# Designing a minibinder against a DNA-binding response regulator

The target is a DNA-binding response regulator, or possibly one domain of it: MEQPIKILIVEDNVIIADDMQSMLEEIGYEIVDNVIVYEQAVEVLKNNQVDLVLIDIILASDKTGIDLGKHIREAYNIPFIFVTSNSDRATVENAKTVKPDGYLVKPFEQQDLYTSIEIALSNFNYSKKENSKEIAGTEGDAFTSNSVLKDSIFVKKQHLYYRIQFGDIQFIKADNVYLEVNTVDKKFLVRSPLKDYLEKLPKNKFYRAHKSYIVNVDHIDAINSKDIMINNNLIPISKDFKEFIISSMNS

The starting minibinder: SPVFLRMLLRIFRRQGRRNGMSEEEIKKAFERILEKNGNNEELIKFFKAILDDNDDEVAAFFKSLQ

Co-folded model of the target and the binder:
Amino acid sequence: MEQPIKILIVEDNVIIADDMQSMLEEIGYEIVDNVIVYEQAVEVLKNNQVDLVLIDIILASDKTGIDLGKHIREAYNIPFIFVTSNSDRATVENAKTVKPDGYLVKPFEQQDLYTSIEIALSNFNYSKKENSKEIAGTEGDAFTSNSVLKDSIFVKKQHLYYRIQFGDIQFIKADNVYLEVNTVDKKFLVRSPLKDYLEKLPKNKFYRAHKSYIVNVDHIDAINSKDIMINNNLIPISKDFKEFIISSMNS
Amino acid sequence: SPVFLRMLLRIFRRQGRRNGMSEEEIKKAFERILEKNGNNEELIKFFKAILDDNDDEVAAFFKSLQ
Repeated sequence: MEQPIKILIVEDNVIIADDMQSMLEEIGYEIVDNVIVYEQAVEVLKNNQVDLVLIDIILASDKTGIDLGKHIREAYNIPFIFVTSNSDRATVENAKTVKPDGYLVKPFEQQDLYTSIEIALSNFNYSKKENSKEIAGTEGDAFTSNSVLKDSIFVKKQHLYYRIQFGDIQFIKADNVYLEVNTVDKKFLVRSPLKDYLEKLPKNKFYRAHKSYIVNVDHIDAINSKDIMINNNLIPISKDFKEFIISSMNS
Repeated sequence: SPVFLRMLLRIFRRQGRRNGMSEEEIKKAFERILEKNGNNEELIKFFKAILDDNDDEVAAFFKSLQ
């Protein structure tokens, strides 16, 4: 069963952490944990599924929130937002080197927190690197690759974000101004052009089978002159896609 | 890509079952076709028959594999 994203809070001021947790729970998000130091956050990330992290830049440990952001970027493919009471330019400039998915300056209200999360998740889906974070054939350094591959996309349903694995997406149908993202469990509605959405998806799995459809080739069960069958759904097939199937066997 | 090959096998398996082949026979035949040098022409002919709804040619193809 699909659940909204799960959030980790890393904040050493327990009153602020409790306020953040209460705001997010009121919105409808689950908080995995509320921790105060770097080492605790690393342990939670290792043992739990976390979809987004809220990180105070300054922590009560030897390693800072900036160090945690670096760790997350190296070891995980999830967004994080820096939360700070310090608007000092030097601190902000140092935090930028980690390329967080957002910033939130204390004090803030529930709507500021909600909006920051939405922007971070939206921007994370539109990463320029998502199509090309393949292992480049750079010689000699196979053991030191930054090998965290993107395996999911964030999709909003009602007012909450969900993390959807690419493998669970069966096909996408354009319907007026919306796309129907058909998964093994649910449909999601996304407001996006079909062409733009295809660019967010792994190119070795998702293909435009028709002017109004993207298909995941992992879910194609059958094909004939007119249709592709995916989980008992019939999807029209274009002449161009038929030619693509045939040509792909020559390579 | 391995993803594309899994799709081809899935379509091939469904048609093989319709033409009286066991799952093991289907898998062995597909693997043998892929291993032959320059044998993409057999897969291309098979999929053209599928995309043309030519059931007789599909049946003949599987008979030739048995």

None of these binders has been made or tested, so every structure and every effect on binding is a prediction.

## Binder helices 1 and 3

What happens when the starting design, our first template, takes S1F, R6E and L51Q?

Prediction: The mutant is expected to reduce affinity. F1 gains a contact with target M249, but E6 loses the salt bridge that R6 makes to target D218, and like charges may now repel. In helix 3, L51 rests against target I223, K242 and I246, whereas polar Q51 keeps only I246. The template stays.

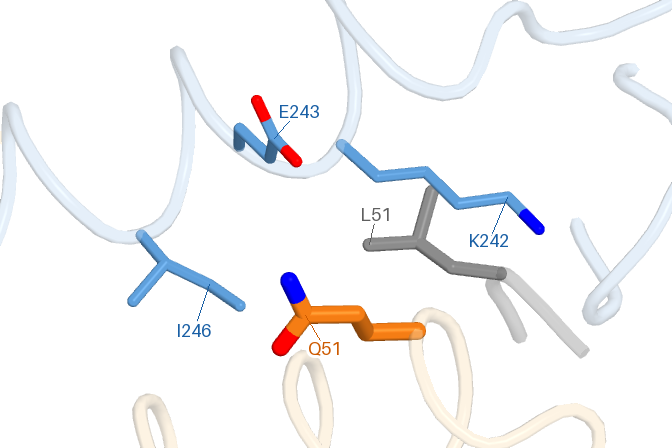
L51Q near target K242, E243 and I246, with the old binder laid onto the new pose (old side chain gray, new one orange, target residues blue). In every panel, a dashed line is a polar contact in that particular model; the discussion ignores those that don't recur across predictions.

How does the pair F4Q and I44V fare?

Prediction: Affinity is expected to fall, so neither is kept. Q4 still meets target S248 and V44 still meets target M249, but both offer less nonpolar surface, a plausible cost. Binder R10 also gains a salt bridge to target D221 while losing a hydrogen bond to the backbone of target V217.

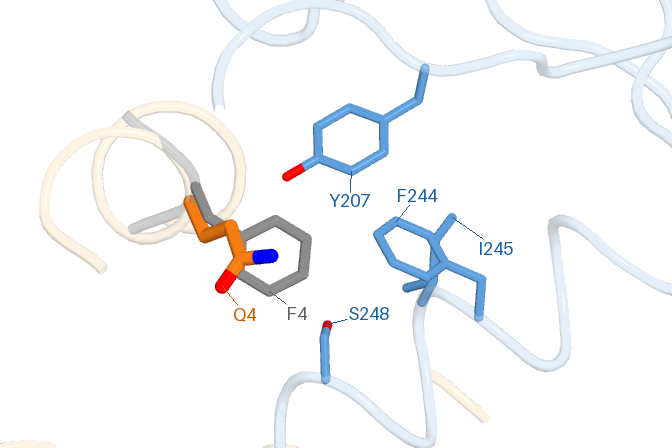
F4Q beside target Y207, F244, I245 and S248.

What about F4L, L51Y and D53S together?

Prediction: These mutations are expected to reduce affinity and are set aside. L4 adds target I245 to its S248 contact. Y51 leaves target I223 and I246 for N224 and S225, making a backbone hydrogen bond with the latter. In the following loop, S53 gives up D53's hydrogen bonds to target S225. The new contacts apparently fail to replace the old.

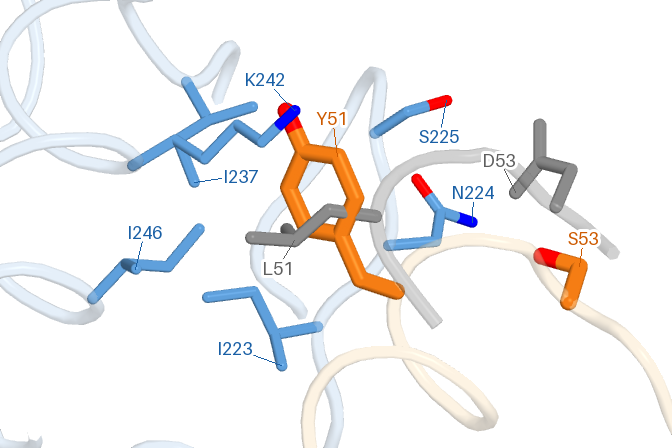
L51Y and D53S with target I223, N224, S225, K242 and I246.

## Around target A222 and I223

What do R14Y and F47L do?

Prediction: The pair is expected to enhance affinity, and this mutant becomes the template. In helix 1, R14 touches only target A222, while Y14 spans A222 and M229 on the target's strands. In helix 3, L47 keeps F47's contact with target M249 and adds I245. Binder I11 also reaches target I220. Broader nonpolar packing may explain the gain, though neither mutation can be credited alone.

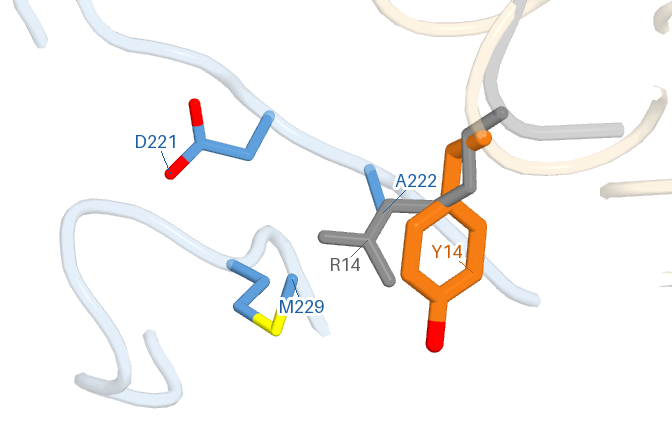
R14Y beside target D221, A222 and M229.

How does the template respond to M7Y?

Prediction: A large reduction in affinity is expected, and M7 stays. Methionine nestles against target V217 and I220, but the tyrosine mutant cannot be placed reliably on the target. This single mutation suggests that the spot suits a slim, flexible chain better than a rigid ring with a hydroxyl.

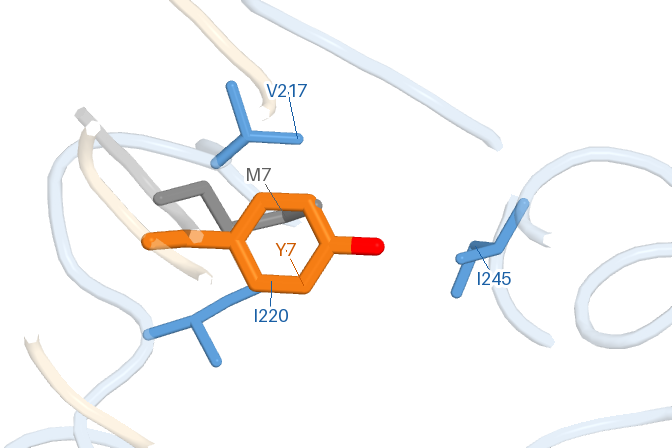
M7Y near target V217, I220 and I245.

What follows from Q15N with L51F?

Prediction: Expected affinity drops, leaving the template unchanged. Q15 only grazes target I223, and N15 has no lasting contact. F51 meets the same three target residues as leucine, yet binder I50 shifts from target I223 to N224, binder D53 loses its bond to the target S225 backbone, and binder I11 leaves target I220. The larger ring may displace its neighbors.

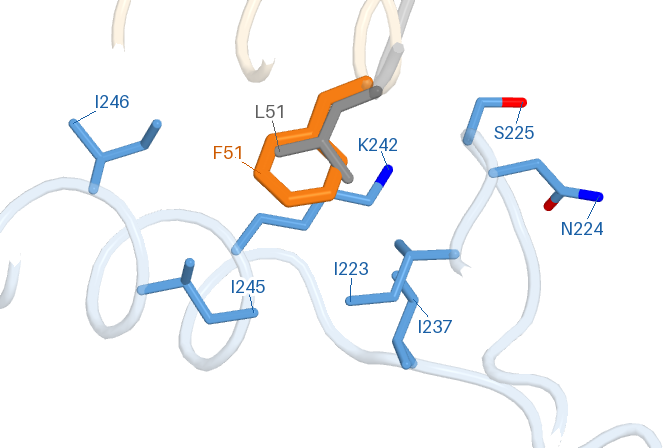
L51F among target I223, S225, K242 and I246.

What if F4Y, R10Q and L51I are combined?

Prediction: The combination is expected to reduce affinity sharply and is discarded. In the template, F4 lies against target I245, S248 and M249, L51 occupies its patch by target I223, and R10 hydrogen-bonds to the backbone of target V217, D218 and I220. The mutant's binding position is too uncertain to read. Glutamine is probably too short to reproduce arginine's network, but any of the three mutations could contribute.

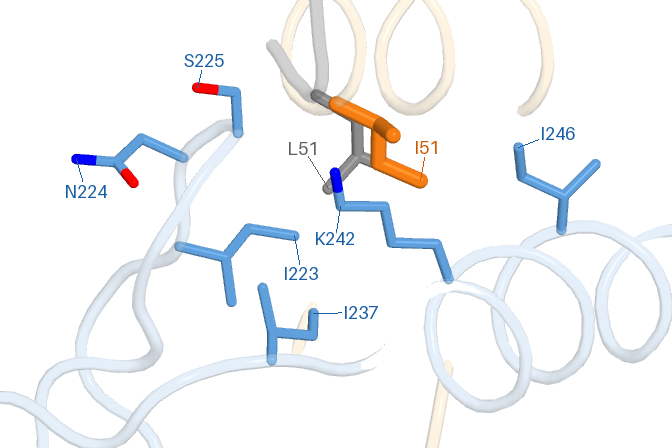
L51I near target I223, K242 and I246, with the mutant laid onto the template's pose.

And R10E with L51R?

Prediction: Here too, affinity is expected to fall steeply, and the template stands. No dependable complex emerges. Glutamate cannot donate R10's hydrogen bonds and would bring negative charge near target D218. R51 would put positive charge beside target K242, on a largely nonpolar patch.

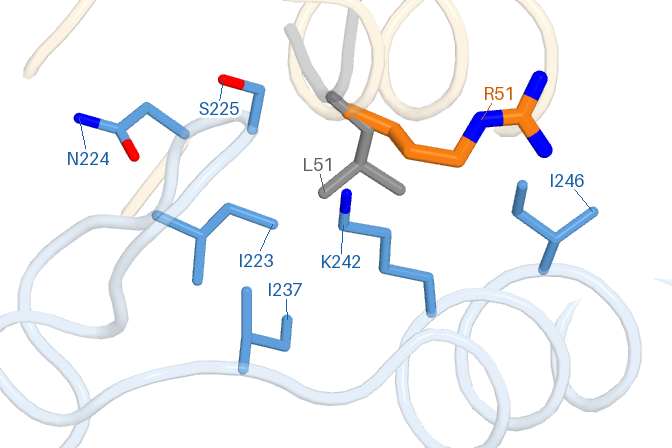
L51R near target I223, K242 and I246, with the mutant laid onto the template's pose.

What does Q15M do by itself?

Prediction: It is expected to reduce affinity greatly, so Q15 remains. Glutamine's faint touch on target I223 disappears, and binder I11 loses target I220, as it does in the mutant carrying Q15N. Position 15 may influence how helix 1 sits, but these small contact changes hardly explain so large an effect.

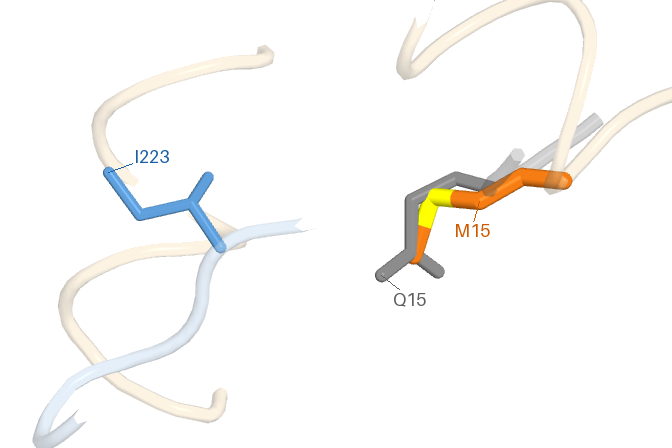
Q15M near target I223.

How do F4L, L51F and D53S behave as a set?

Prediction: A large loss of affinity is expected, and none carries forward. L4 merely brushes target I245 and S248, where F4 packs against both and M249. F51 retains leucine's partners, while S53 keeps a hydrogen bond to target S225 but loses the one to its backbone. Binder R10 also loses its bond to target V217. Loosening on both helices may add up.

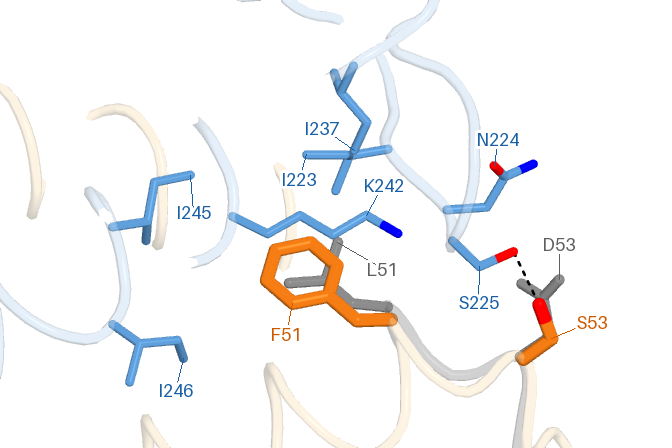
L51F and D53S with target I223, S225, K242 and I246.

## The binder's loops and the patch at target M249

What is the effect of M21Y, in the loop after helix 1?

Prediction: This mutation is expected to enhance affinity, and it joins the template. Neither methionine nor tyrosine makes a persistent contact with the target, so the contacts offer no explanation. An effect on the binder's own fold is possible.

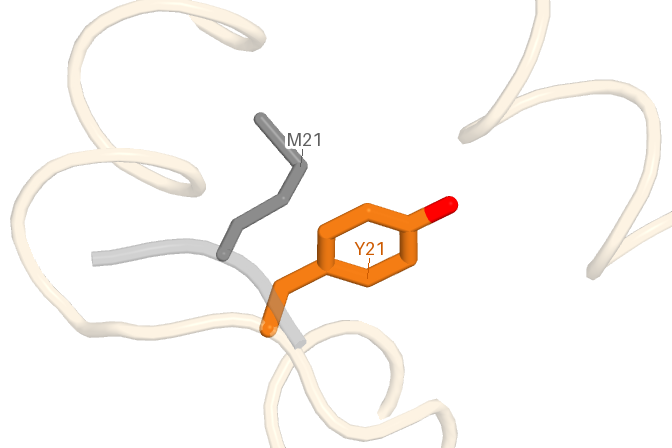
M21Y, with no target residue close enough to be drawn.

What happens with I44Q and I50Q in helix 3?

Prediction: Affinity is expected to stay about the same, and the template keeps both isoleucines. Q44 preserves the contact with target M249, adds I246, and hydrogen-bonds to target N250 and the I246 backbone. Q50 still rests on target I223. The new bonds may simply offset the cost of burying polar groups.

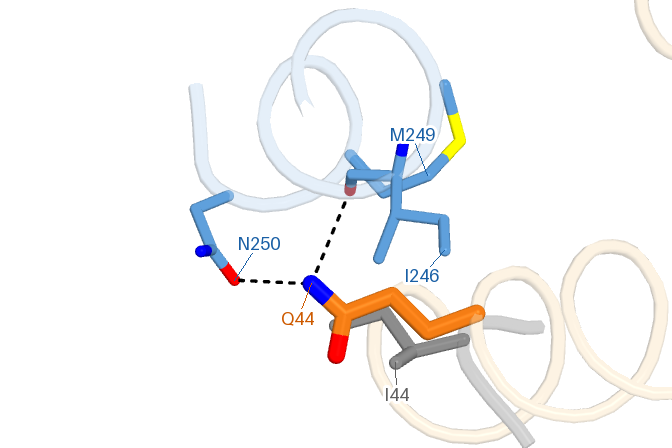
I44Q beside target I246, M249 and N250.

Where do A29G and N40P lead?

Prediction: Little change in affinity is expected, so the pair is not adopted. Position 29, in helix 2, has no regular target contact either way. N40 hydrogen-bonds to the backbone of target M249, whereas P40 only skims M249 and N250. That bond appears dispensable.

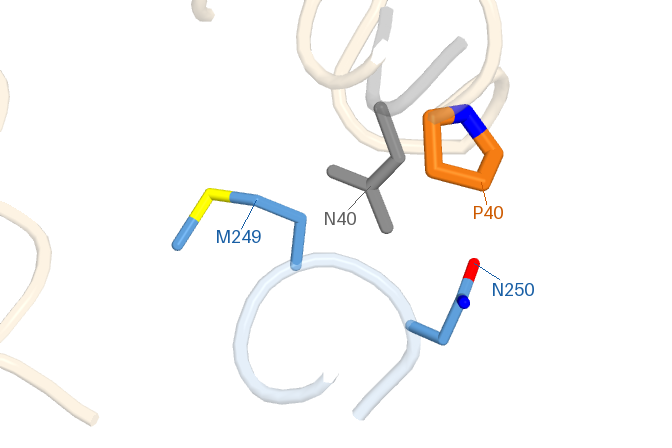
N40P near target M249 and N250.

## Across the binding face

What comes of L8M, Y14K and D53E?

Prediction: The mutant is expected to reduce affinity substantially and is dropped. M8 keeps leucine's contact with target M249, although binder L47 loses its own. K14 retains target A222 but not M229, undoing the tyrosine's wider coverage. E53 still hydrogen-bonds to target S225, but no longer to its backbone. Several losses may share the blame.

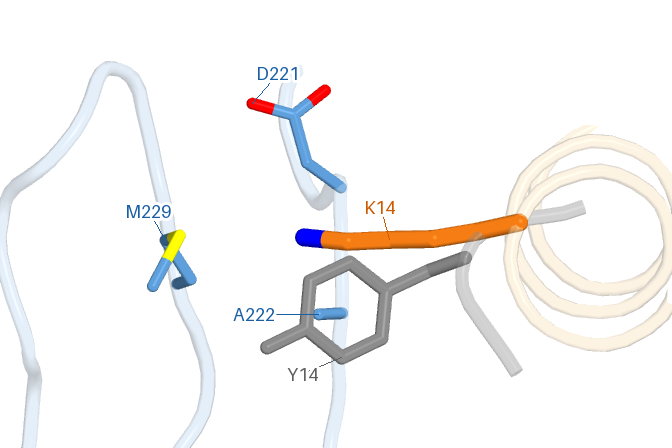
Y14K beside target D221, A222 and M229.

How do F4Y, I50E and L51E fare?

Prediction: Expected affinity falls by a wide margin, and the template is retained. In this template, F4 sits against target Y207, F244 and S248, while I50 and L51 both cover target I223. The mutant has no trustworthy placement. Two adjacent carboxylates would be costly to bury against isoleucine, and the added hydroxyl at position 4 may also interfere.

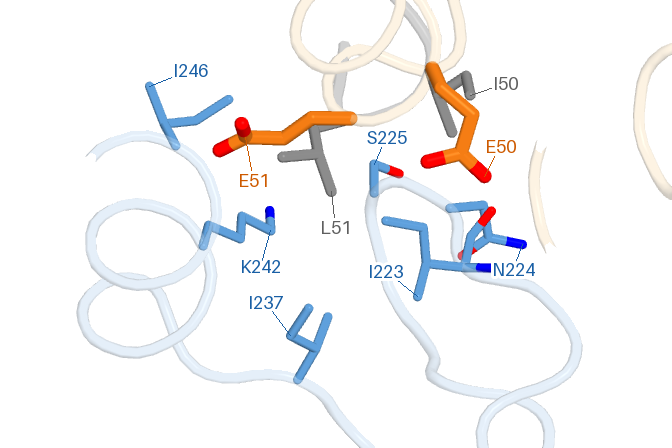
I50E and L51E near target I223, K242 and I246, with the mutant laid onto the template's pose.

What do N40P, L43A and K48R bring to helix 3?

Prediction: Together they are expected to enhance affinity, and all enter the template. P40 exchanges asparagine's hydrogen bond for packing on target M249 and N250. A43 reaches target M249, which L43 does not steadily touch, and R48 keeps lysine's contact with target I246. The small alanine may let the helix settle closer. N40P gives no gain when paired with A29G, so its value may depend on its neighbors.

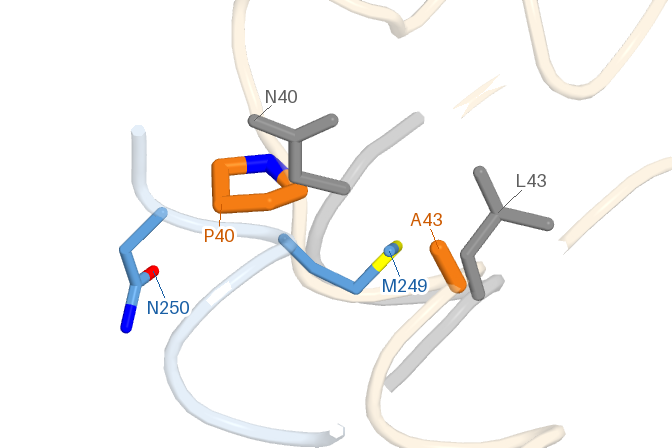
N40P and L43A beside target M249 and N250.

## What the target wants

The best design carries R14Y, M21Y, N40P, L43A, F47L and K48R. It is expected to have much higher affinity than the start, and its interface is predicted with confidence.

Its sequence: SPVFLRMLLRIFRYQGRRNGYSEEEIKKAFERILEKNGNPEEAIKFLRAILDDNDDEVAAFFKSLQ

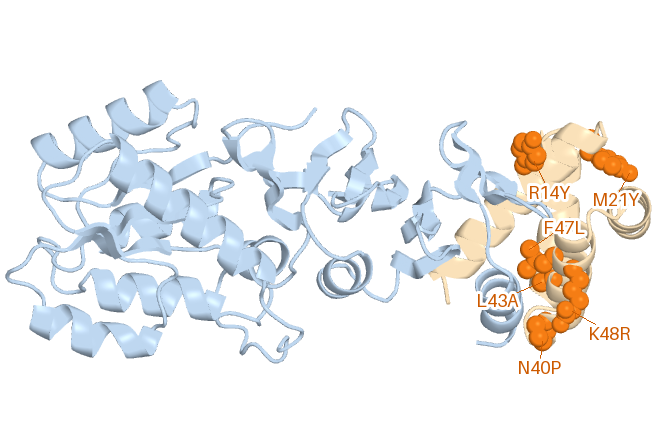
The final complex, with the target pale blue, the binder pale orange and the side chains that differ from the start as orange spheres.

The predictions favor a largely nonpolar face with a few polar anchors. On binder helix 1, they favor F4 against target Y207, F244 and S248, flexible M7 against target V217 and I220, I11 against target I220 and I223, and aromatic Y14 across target A222 and M229. Arginines at binder positions 6 and 10 suit the charge of target D218 and the nearby backbone.

Target M249 gathers binder L8, P40, A43, I44 and L47, suggesting a preference for compact aliphatic side chains. Binder L51 covers target I223, K242 and I246, and short, acidic D53 hydrogen-bonds to target S225. Binder positions 44 and 50 tolerate glutamine together, and Y21 is favored despite lying outside the interface.

The clearest mutations to avoid are M7Y and Q15M, each predicted to be very costly alone. Every mutant replacing binder F4, R6, R10, L51 or D53 also has lower predicted affinity, although those mutations always come with others. Reversing the arginines' charge or placing charge at position 51 looks especially risky.